The starting design was a 117-residue nanobody modelled against SycN, a type III secretion chaperone from Rhodospirillales. Every structure and binding effect described here was computed, and none was measured.

Target sequence: MSWFAELVGEFGRSAGIDSLRPGDDGAVQFAFANGDVLFFEEGRDELLVYLLREIPAHEPEIKLRALALCSPERPWPWPVQAGLRGADRLLFLLRLPRREASLSSLEKALDTLLRLHQATRAR

Starting nanobody: QVQLQESGGGLVQPGGSLRLSCAASGFTFDIPSMRWYRQAPGEEREFVAFIFGDGSFTNYADSVKGRFTISRDNGKNTLYLQMNSLKPEDTAVYFCVARDSNPNDSWGQGTQVTVSS

Residues are numbered sequentially along each chain, without an antibody numbering scheme. The nanobody's CDR1 lay against a target helix bearing the acidic E107 and D111. Binder R35 and, from CDR3, R99 formed salt bridges with E107, while binder D30 paired with target R115 but sat near the like charge of D111. From CDR2, F52 rested on the same helix and F57 on target I17 and F32. Binder F47, F50 and N59 gathered around target A15 and G16, where another helix ran into a loop. Each variant was made from the current lead and compared with it, beginning with this design.

With F50→N, predicted binding went down. In CDR2, the F50 ring had covered target A15, a small nonpolar residue. Asparagine is shorter and polar, and probably made a poor cover for that methyl group, though the variant could not be placed on the target reliably enough to check.

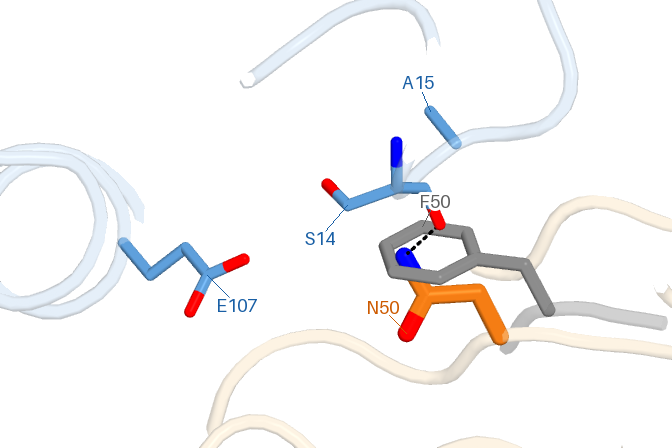
F50→N beside target S14, A15 and E107, with the old side chain in gray, the new one in orange and target residues in blue. Here and below, any dashes link polar atoms that lie close in one sampled model; the discussion ignores those that don't recur across predictions.

The model said S33→R weakened the interface. Binder S33, in CDR1, had hydrogen-bonded to target E107. An arginine might seem a natural partner for that glutamate, but no dependable complex emerged. The long side chain may have lacked room where a serine already reached.

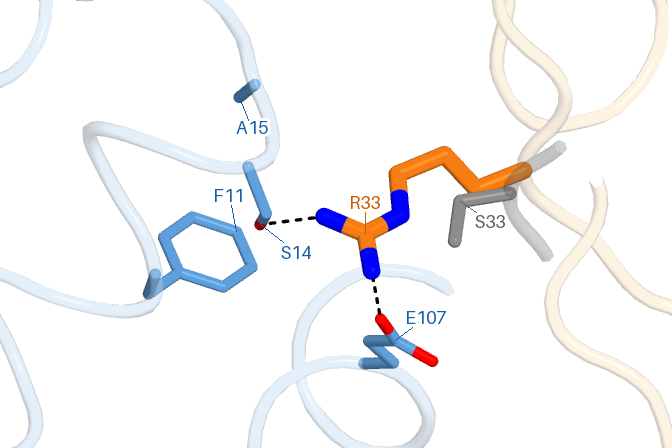
S33→R with target F11, S14, A15 and E107.

For N59→R, predicted binding deteriorated relative to the current lead. The CDR2 asparagine had hydrogen-bonded to the backbone of target A15 and G16. Such bonds depend on reach and angle, which arginine probably could not reproduce; the variant's position on the target was left uncertain.

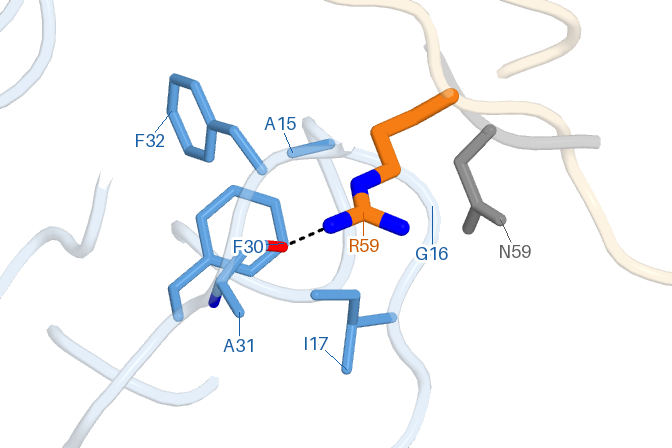
N59→R with target A15, G16, I17, F30, A31 and F32.

The P32→T variant was predicted to underperform the current lead. Binder P32, in CDR1, had leaned against target E107 and D111. Threonine gave up proline's rigid ring without bringing a charge to complement those acids. That may have been the cost, but there was no trustworthy arrangement to inspect.

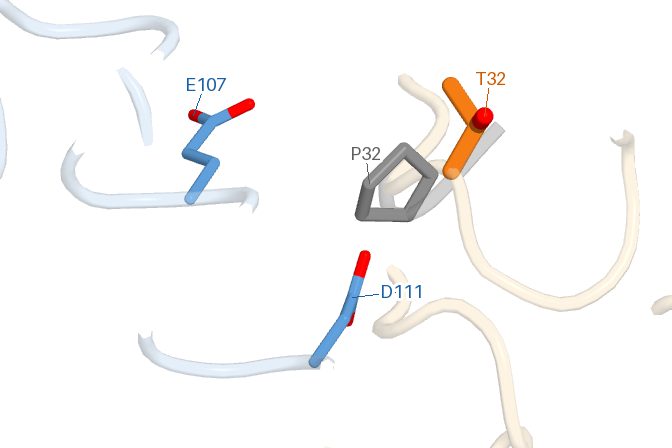
P32→T next to target E107 and D111.

Computed binding fell with F52→H + S56→R. Binder F52 had spanned target E107, L110, D111 and L114, whereas its CDR2 neighbor S56 only grazed target F32 and L114. A smaller, more polar ring could have covered the leucines less well, or arginine could have crowded the loop. The variant did not dock convincingly, and the two substitutions could not be separated.

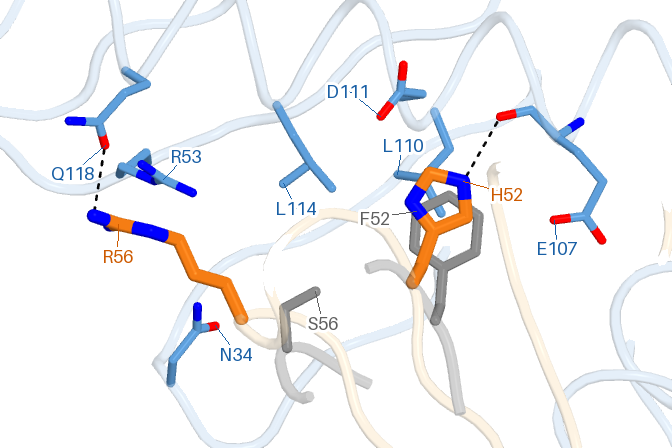
F52→H + S56→R among target N34, R53, E107, L110, D111, L114 and Q118.

According to the model, S56→G + S101→V weakened the interface. Both serines had been marginal contacts, binder S56 brushing target F32 and L114, and binder S101, in CDR3, brushing target S104. With no reliable complex for the variant, those light contacts explained little, and neither substitution could be singled out.

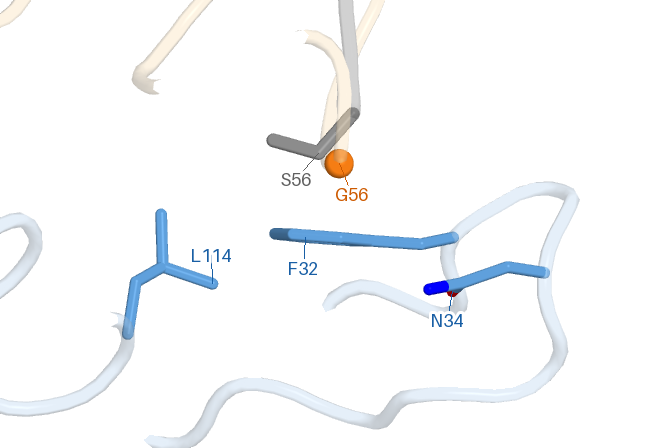
S56→G near target F32, N34 and L114.

For F57→L, predicted binding improved greatly, and the variant became the current lead. Binder F57 had lain against target I17 and F32. Leucine kept F32, left I17, and reached D36, L110 and L114, settling between the target's strands and helix. Its smaller, branched side chain seemed to fit this largely nonpolar site better than a flat ring.

The surrounding interface shifted too. Binder T58 gained a backbone-to-backbone hydrogen bond with target A33, binder D54 a hydrogen bond to Q118, and binder F50 a contact with S14. The salt bridge from binder D30 to R115 disappeared, as did the bonds from binder R35 to E107 and the S14 backbone. Closer seating of CDR2 apparently outweighed those losses.

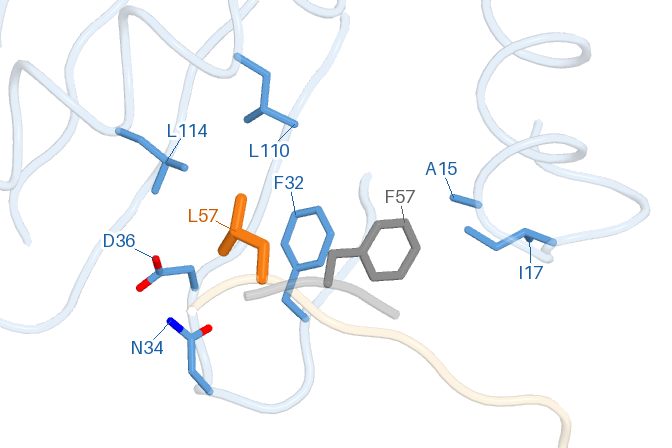
F57→L with target A15, I17, F32, N34, D36, L110 and L114.

The R99→Y variant's modelled binding fell short of the current lead's. In that lead, binder R99 rested against target L103, and tyrosine touched both L103 and E107. Binder R35 and N59 gained hydrogen bonds to the target backbone at S14 and G16, respectively, while binder D54 lost its bond to Q118. Removing a positive charge near E107 may have mattered more than the added contact.

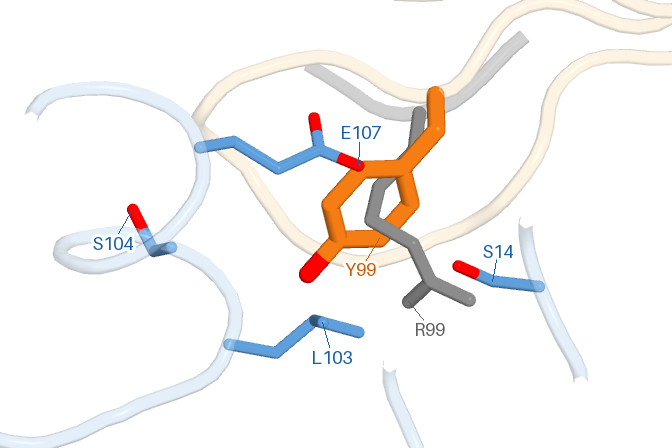
R99→Y beside target S14, L103, S104 and E107.

With P103→A, predicted binding went up, and this variant took over as the current lead. The CDR3 proline had made no lasting contact with the target, whereas alanine nestled against target L103 and S104. Releasing proline's backbone constraint plausibly let the loop bring a small methyl group up to the helix. The gain came despite loss of the hydrogen bond between binder S33 and target E107.

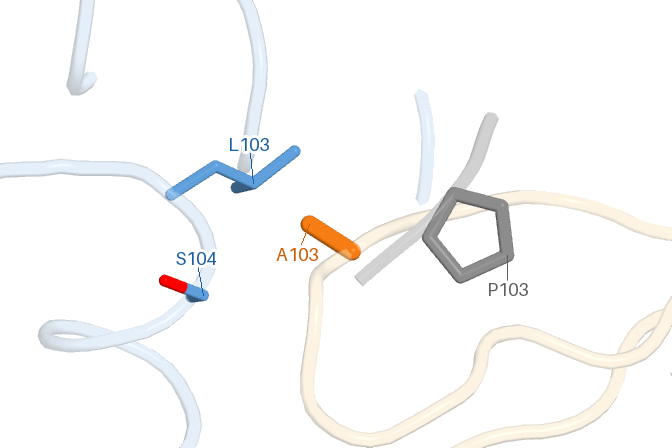
P103→A near target L103 and S104, with the old binder laid onto the new pose.

The model said S56→G, this time alone, severely weakened the interface. Binder S56 now made a backbone hydrogen bond to target N34, and glycine kept it, so the contacts did not explain the drop. One possibility was that glycine's flexibility made the CDR2 turn more costly to hold in shape.

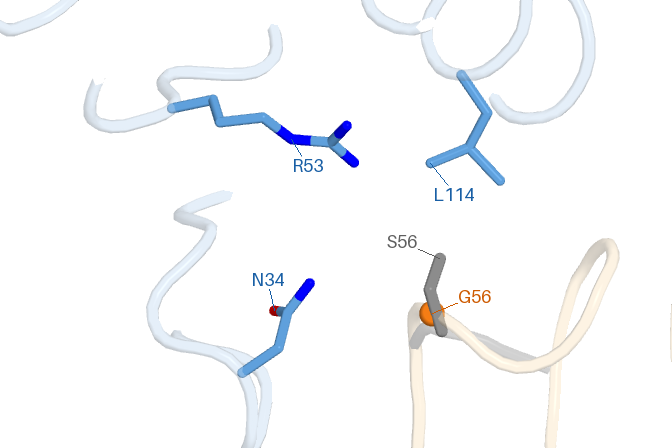
S56→G with target N34, R53 and L114.

For F52→H + A103→H, computed binding deteriorated sharply, and no credible complex formed. The pair disturbed two contacts with the same target helix, binder F52 over E107, L110, D111 and L114, and binder A103 against L103 and S104. Histidine was more polar than the former and much bulkier than the latter, and either mismatch could have been responsible.

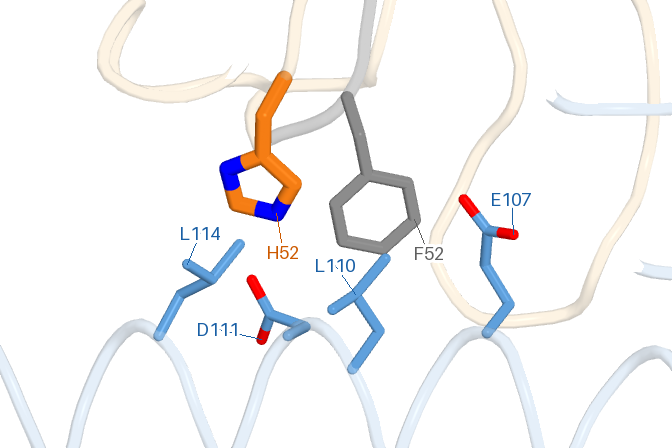
F52→H against target E107, L110, D111 and L114.

The A103→V variant was predicted to underperform the current lead. Valine touched target L103 and S104 just as alanine had. Elsewhere, binder F50 lost contact with target S14, while binder R35 gained a hydrogen bond to that residue's backbone. The branched side chain seemed to nudge the nanobody without finding a new partner, suggesting that this spot suited something small.

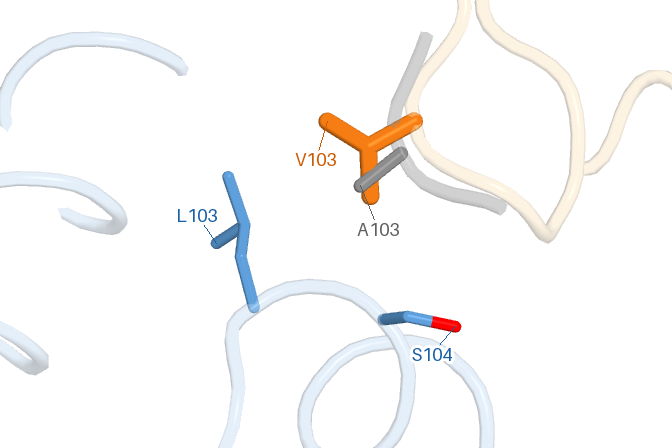
A103→V beside target L103 and S104.

Predicted binding dropped steeply with F52→Y + R99→K. In the current lead, binder R99 hydrogen-bonded to target S14 and formed a salt bridge with E107. Lysine kept the charge but lacked the broad guanidinium group suited to doing both, while tyrosine added a hydroxyl to the ring that had covered target L110 and L114. The variant's placement was unreliable, leaving open which of these conservative substitutions was the more costly.

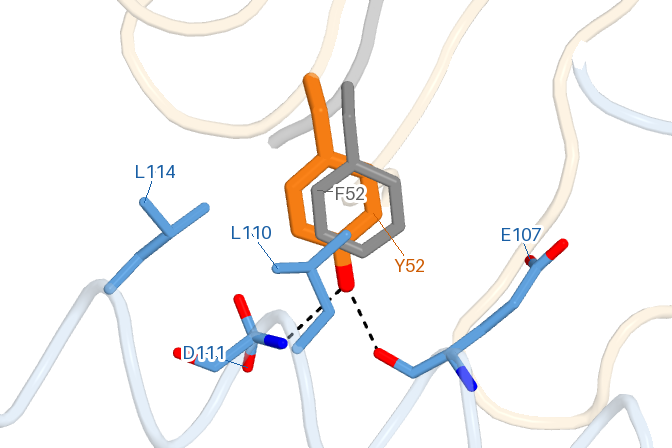
F52→Y with target E107, L110, D111 and L114.

The model said F50→I left the interface about as strong as before, and the current lead was kept. Binder F50 had touched target S14, A15 and F32, while isoleucine retained only A15. Binder F52 lost E107 and D111, and binder T58 lost its backbone bond with A33. In exchange, binder P32 met D111, S33 bonded to E107, and R35 bonded to the S14 backbone. Read alongside F50→N, this trade suggested that position 50 needed nonpolar bulk more than an aromatic ring.

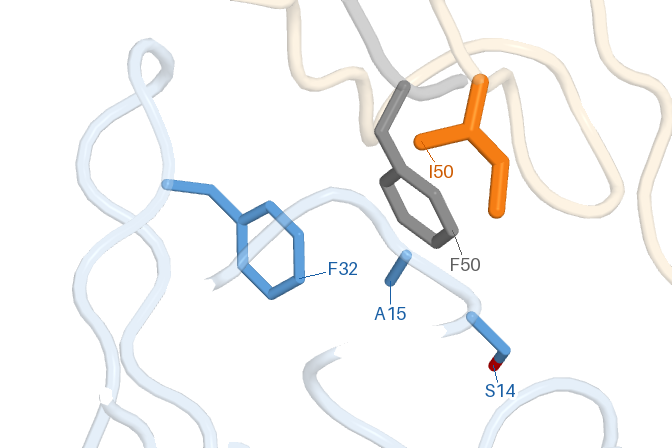
F50→I with target S14, A15 and F32.

For F52→N + N59→Y, predicted binding deteriorated markedly. Binder N59 had hydrogen-bonded to the target's A15 backbone and touched its F30. The pair replaced that compact amide with a large ring, and put a small polar group where binder F52 had covered the helix leucines. Both looked unfavorable, but the model found no convincing fit and could not apportion the loss.

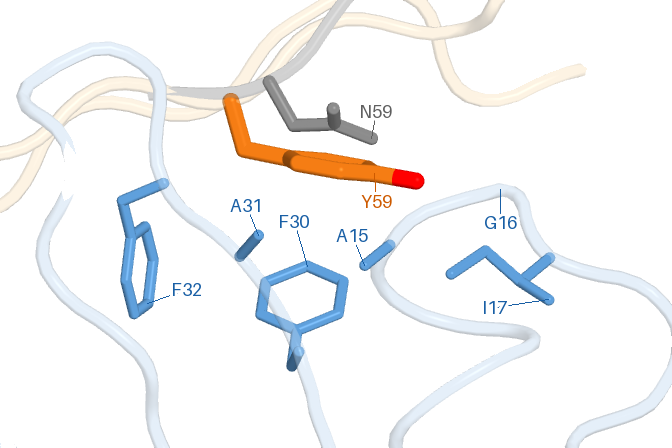
N59→Y among target A15, G16, I17, F30, A31 and F32.

The R35→D variant's computed binding lagged far behind the current lead's, with no well-defined complex. By then binder R35 simply rested against target S14, its salt bridge gone. It had earlier reached target E107, however, so an aspartate here may have brought repulsion as well as being too short to keep the S14 contact.

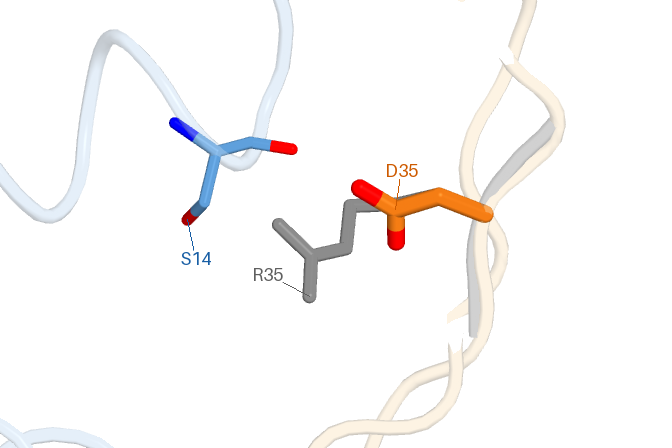
R35→D near target S14, with the variant laid onto the earlier design's pose.

With L57→F + A103→Q, predicted binding went down a long way. This undid the leucine that fitted among target F32, D36, L110 and L114, and put a longer, polar side chain where alanine met target L103 and S104. Earlier single substitutions gave reason to suspect both, but the variant could not be positioned with confidence and neither could be blamed alone.

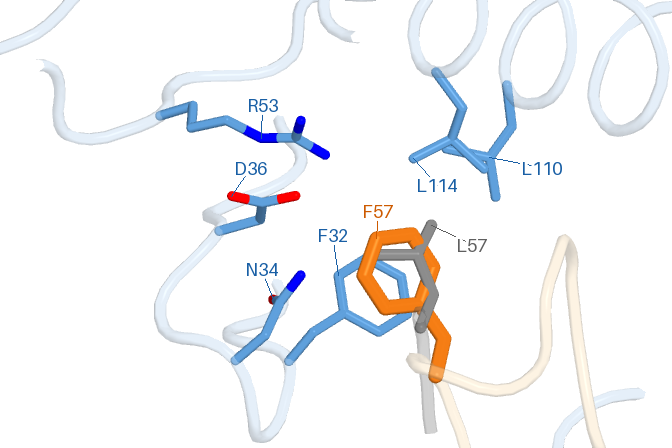
L57→F with target F32, N34, D36, R53, L110 and L114.

The model said S56→G + T58→I weakened the interface. Both binder positions kept their backbone hydrogen bonds, to target N34 and A33 respectively. Isoleucine added a contact with A33, while binder N59 lost touch with target F30. The decline was milder than with S56→G alone on the same lead, so isoleucine may have offset part of it, but it was not tried by itself.

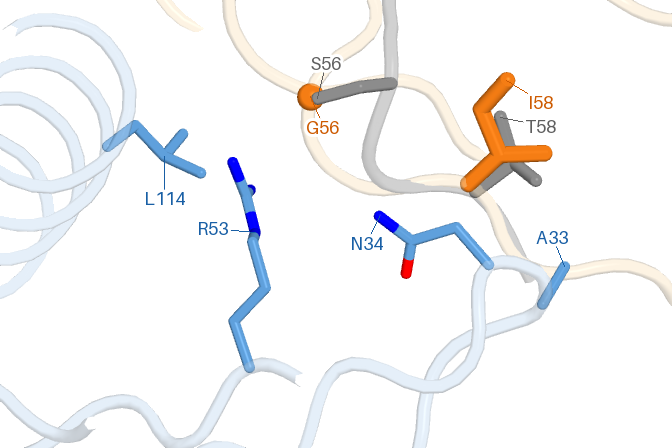
S56→G + T58→I beside target A33, N34, R53 and L114.

For F29→D + P32→R, predicted binding improved, and the variant became the current lead. Binder P32 had by then only skimmed target E107. Arginine lay along E107, K108 and D111 and formed a salt bridge with D111, supplying the length and charge that threonine had lacked. Binder position 29, also in CDR1, had no persistent target contact before or after. The arginine offered the more visible explanation, but an indirect contribution from D29 could not be excluded.

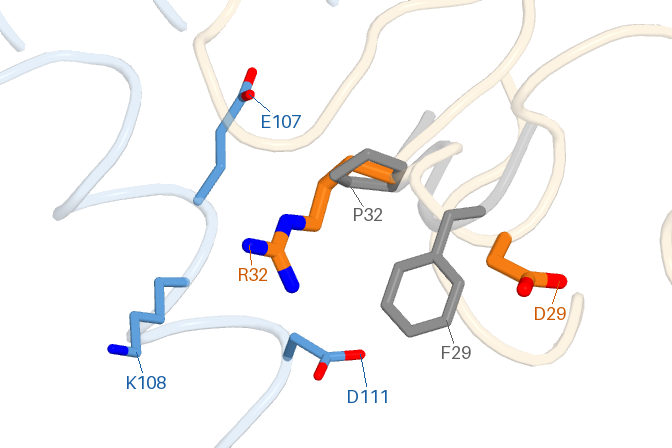
F29→D + P32→R with target E107, K108 and D111.

That variant was the best design overall, carrying F29→D + P32→R + F57→L + P103→A. Its interface was modelled with confidence, and its predicted binding was far better than the starting design's.

Final nanobody: QVQLQESGGGLVQPGGSLRLSCAASGFTDDIRSMRWYRQAPGEEREFVAFIFGDGSLTNYADSVKGRFTISRDNGKNTLYLQMNSLKPEDTAVYFCVARDSNANDSWGQGTQVTVSS

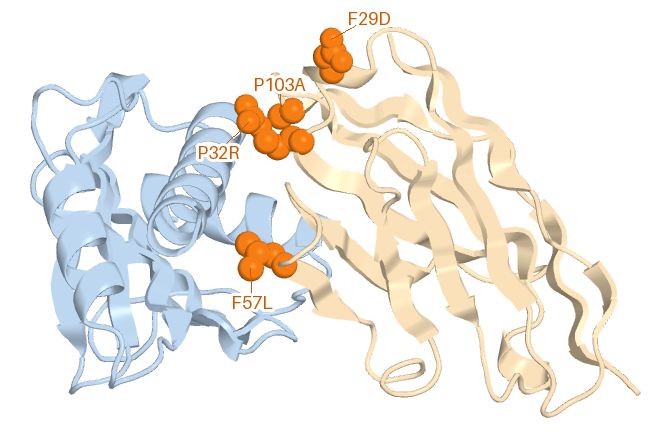
The whole final complex, with the target in pale blue, the binder in pale orange and the side chains that differ from the start as orange spheres.

The predictions favored a nonpolar center built on CDR2. Leucine at binder position 57, among target F32, L110 and L114, gave the largest gain. Phenylalanine at 52 covered the adjoining helix, and every variant replacing it fared worse, although each carried a second substitution. Position 50 accepted phenylalanine or isoleucine over target A15, alongside framework F47. Around this center, binder S56 and T58 bonded through their backbones to the target's A33–N34 loop, and the compact N59 bonded to the backbone of A15 and G16.

Toward the helix's acidic residues, the predictions favored arginines: binder R99 paired with E107, R32 paired with D111 (introduced together with D29), and R35 nearby against target S14. At binder position 103, they preferred a small alanine against target L103 and S104.

They argued against glycine at binder position 56, asparagine at 50, aspartate at 35, tyrosine at 99, and proline or valine at 103. Arginine was disfavored at 33 and 59, where short polar residues did better, so positive charge appeared useful only where the side chain had room to reach its partner.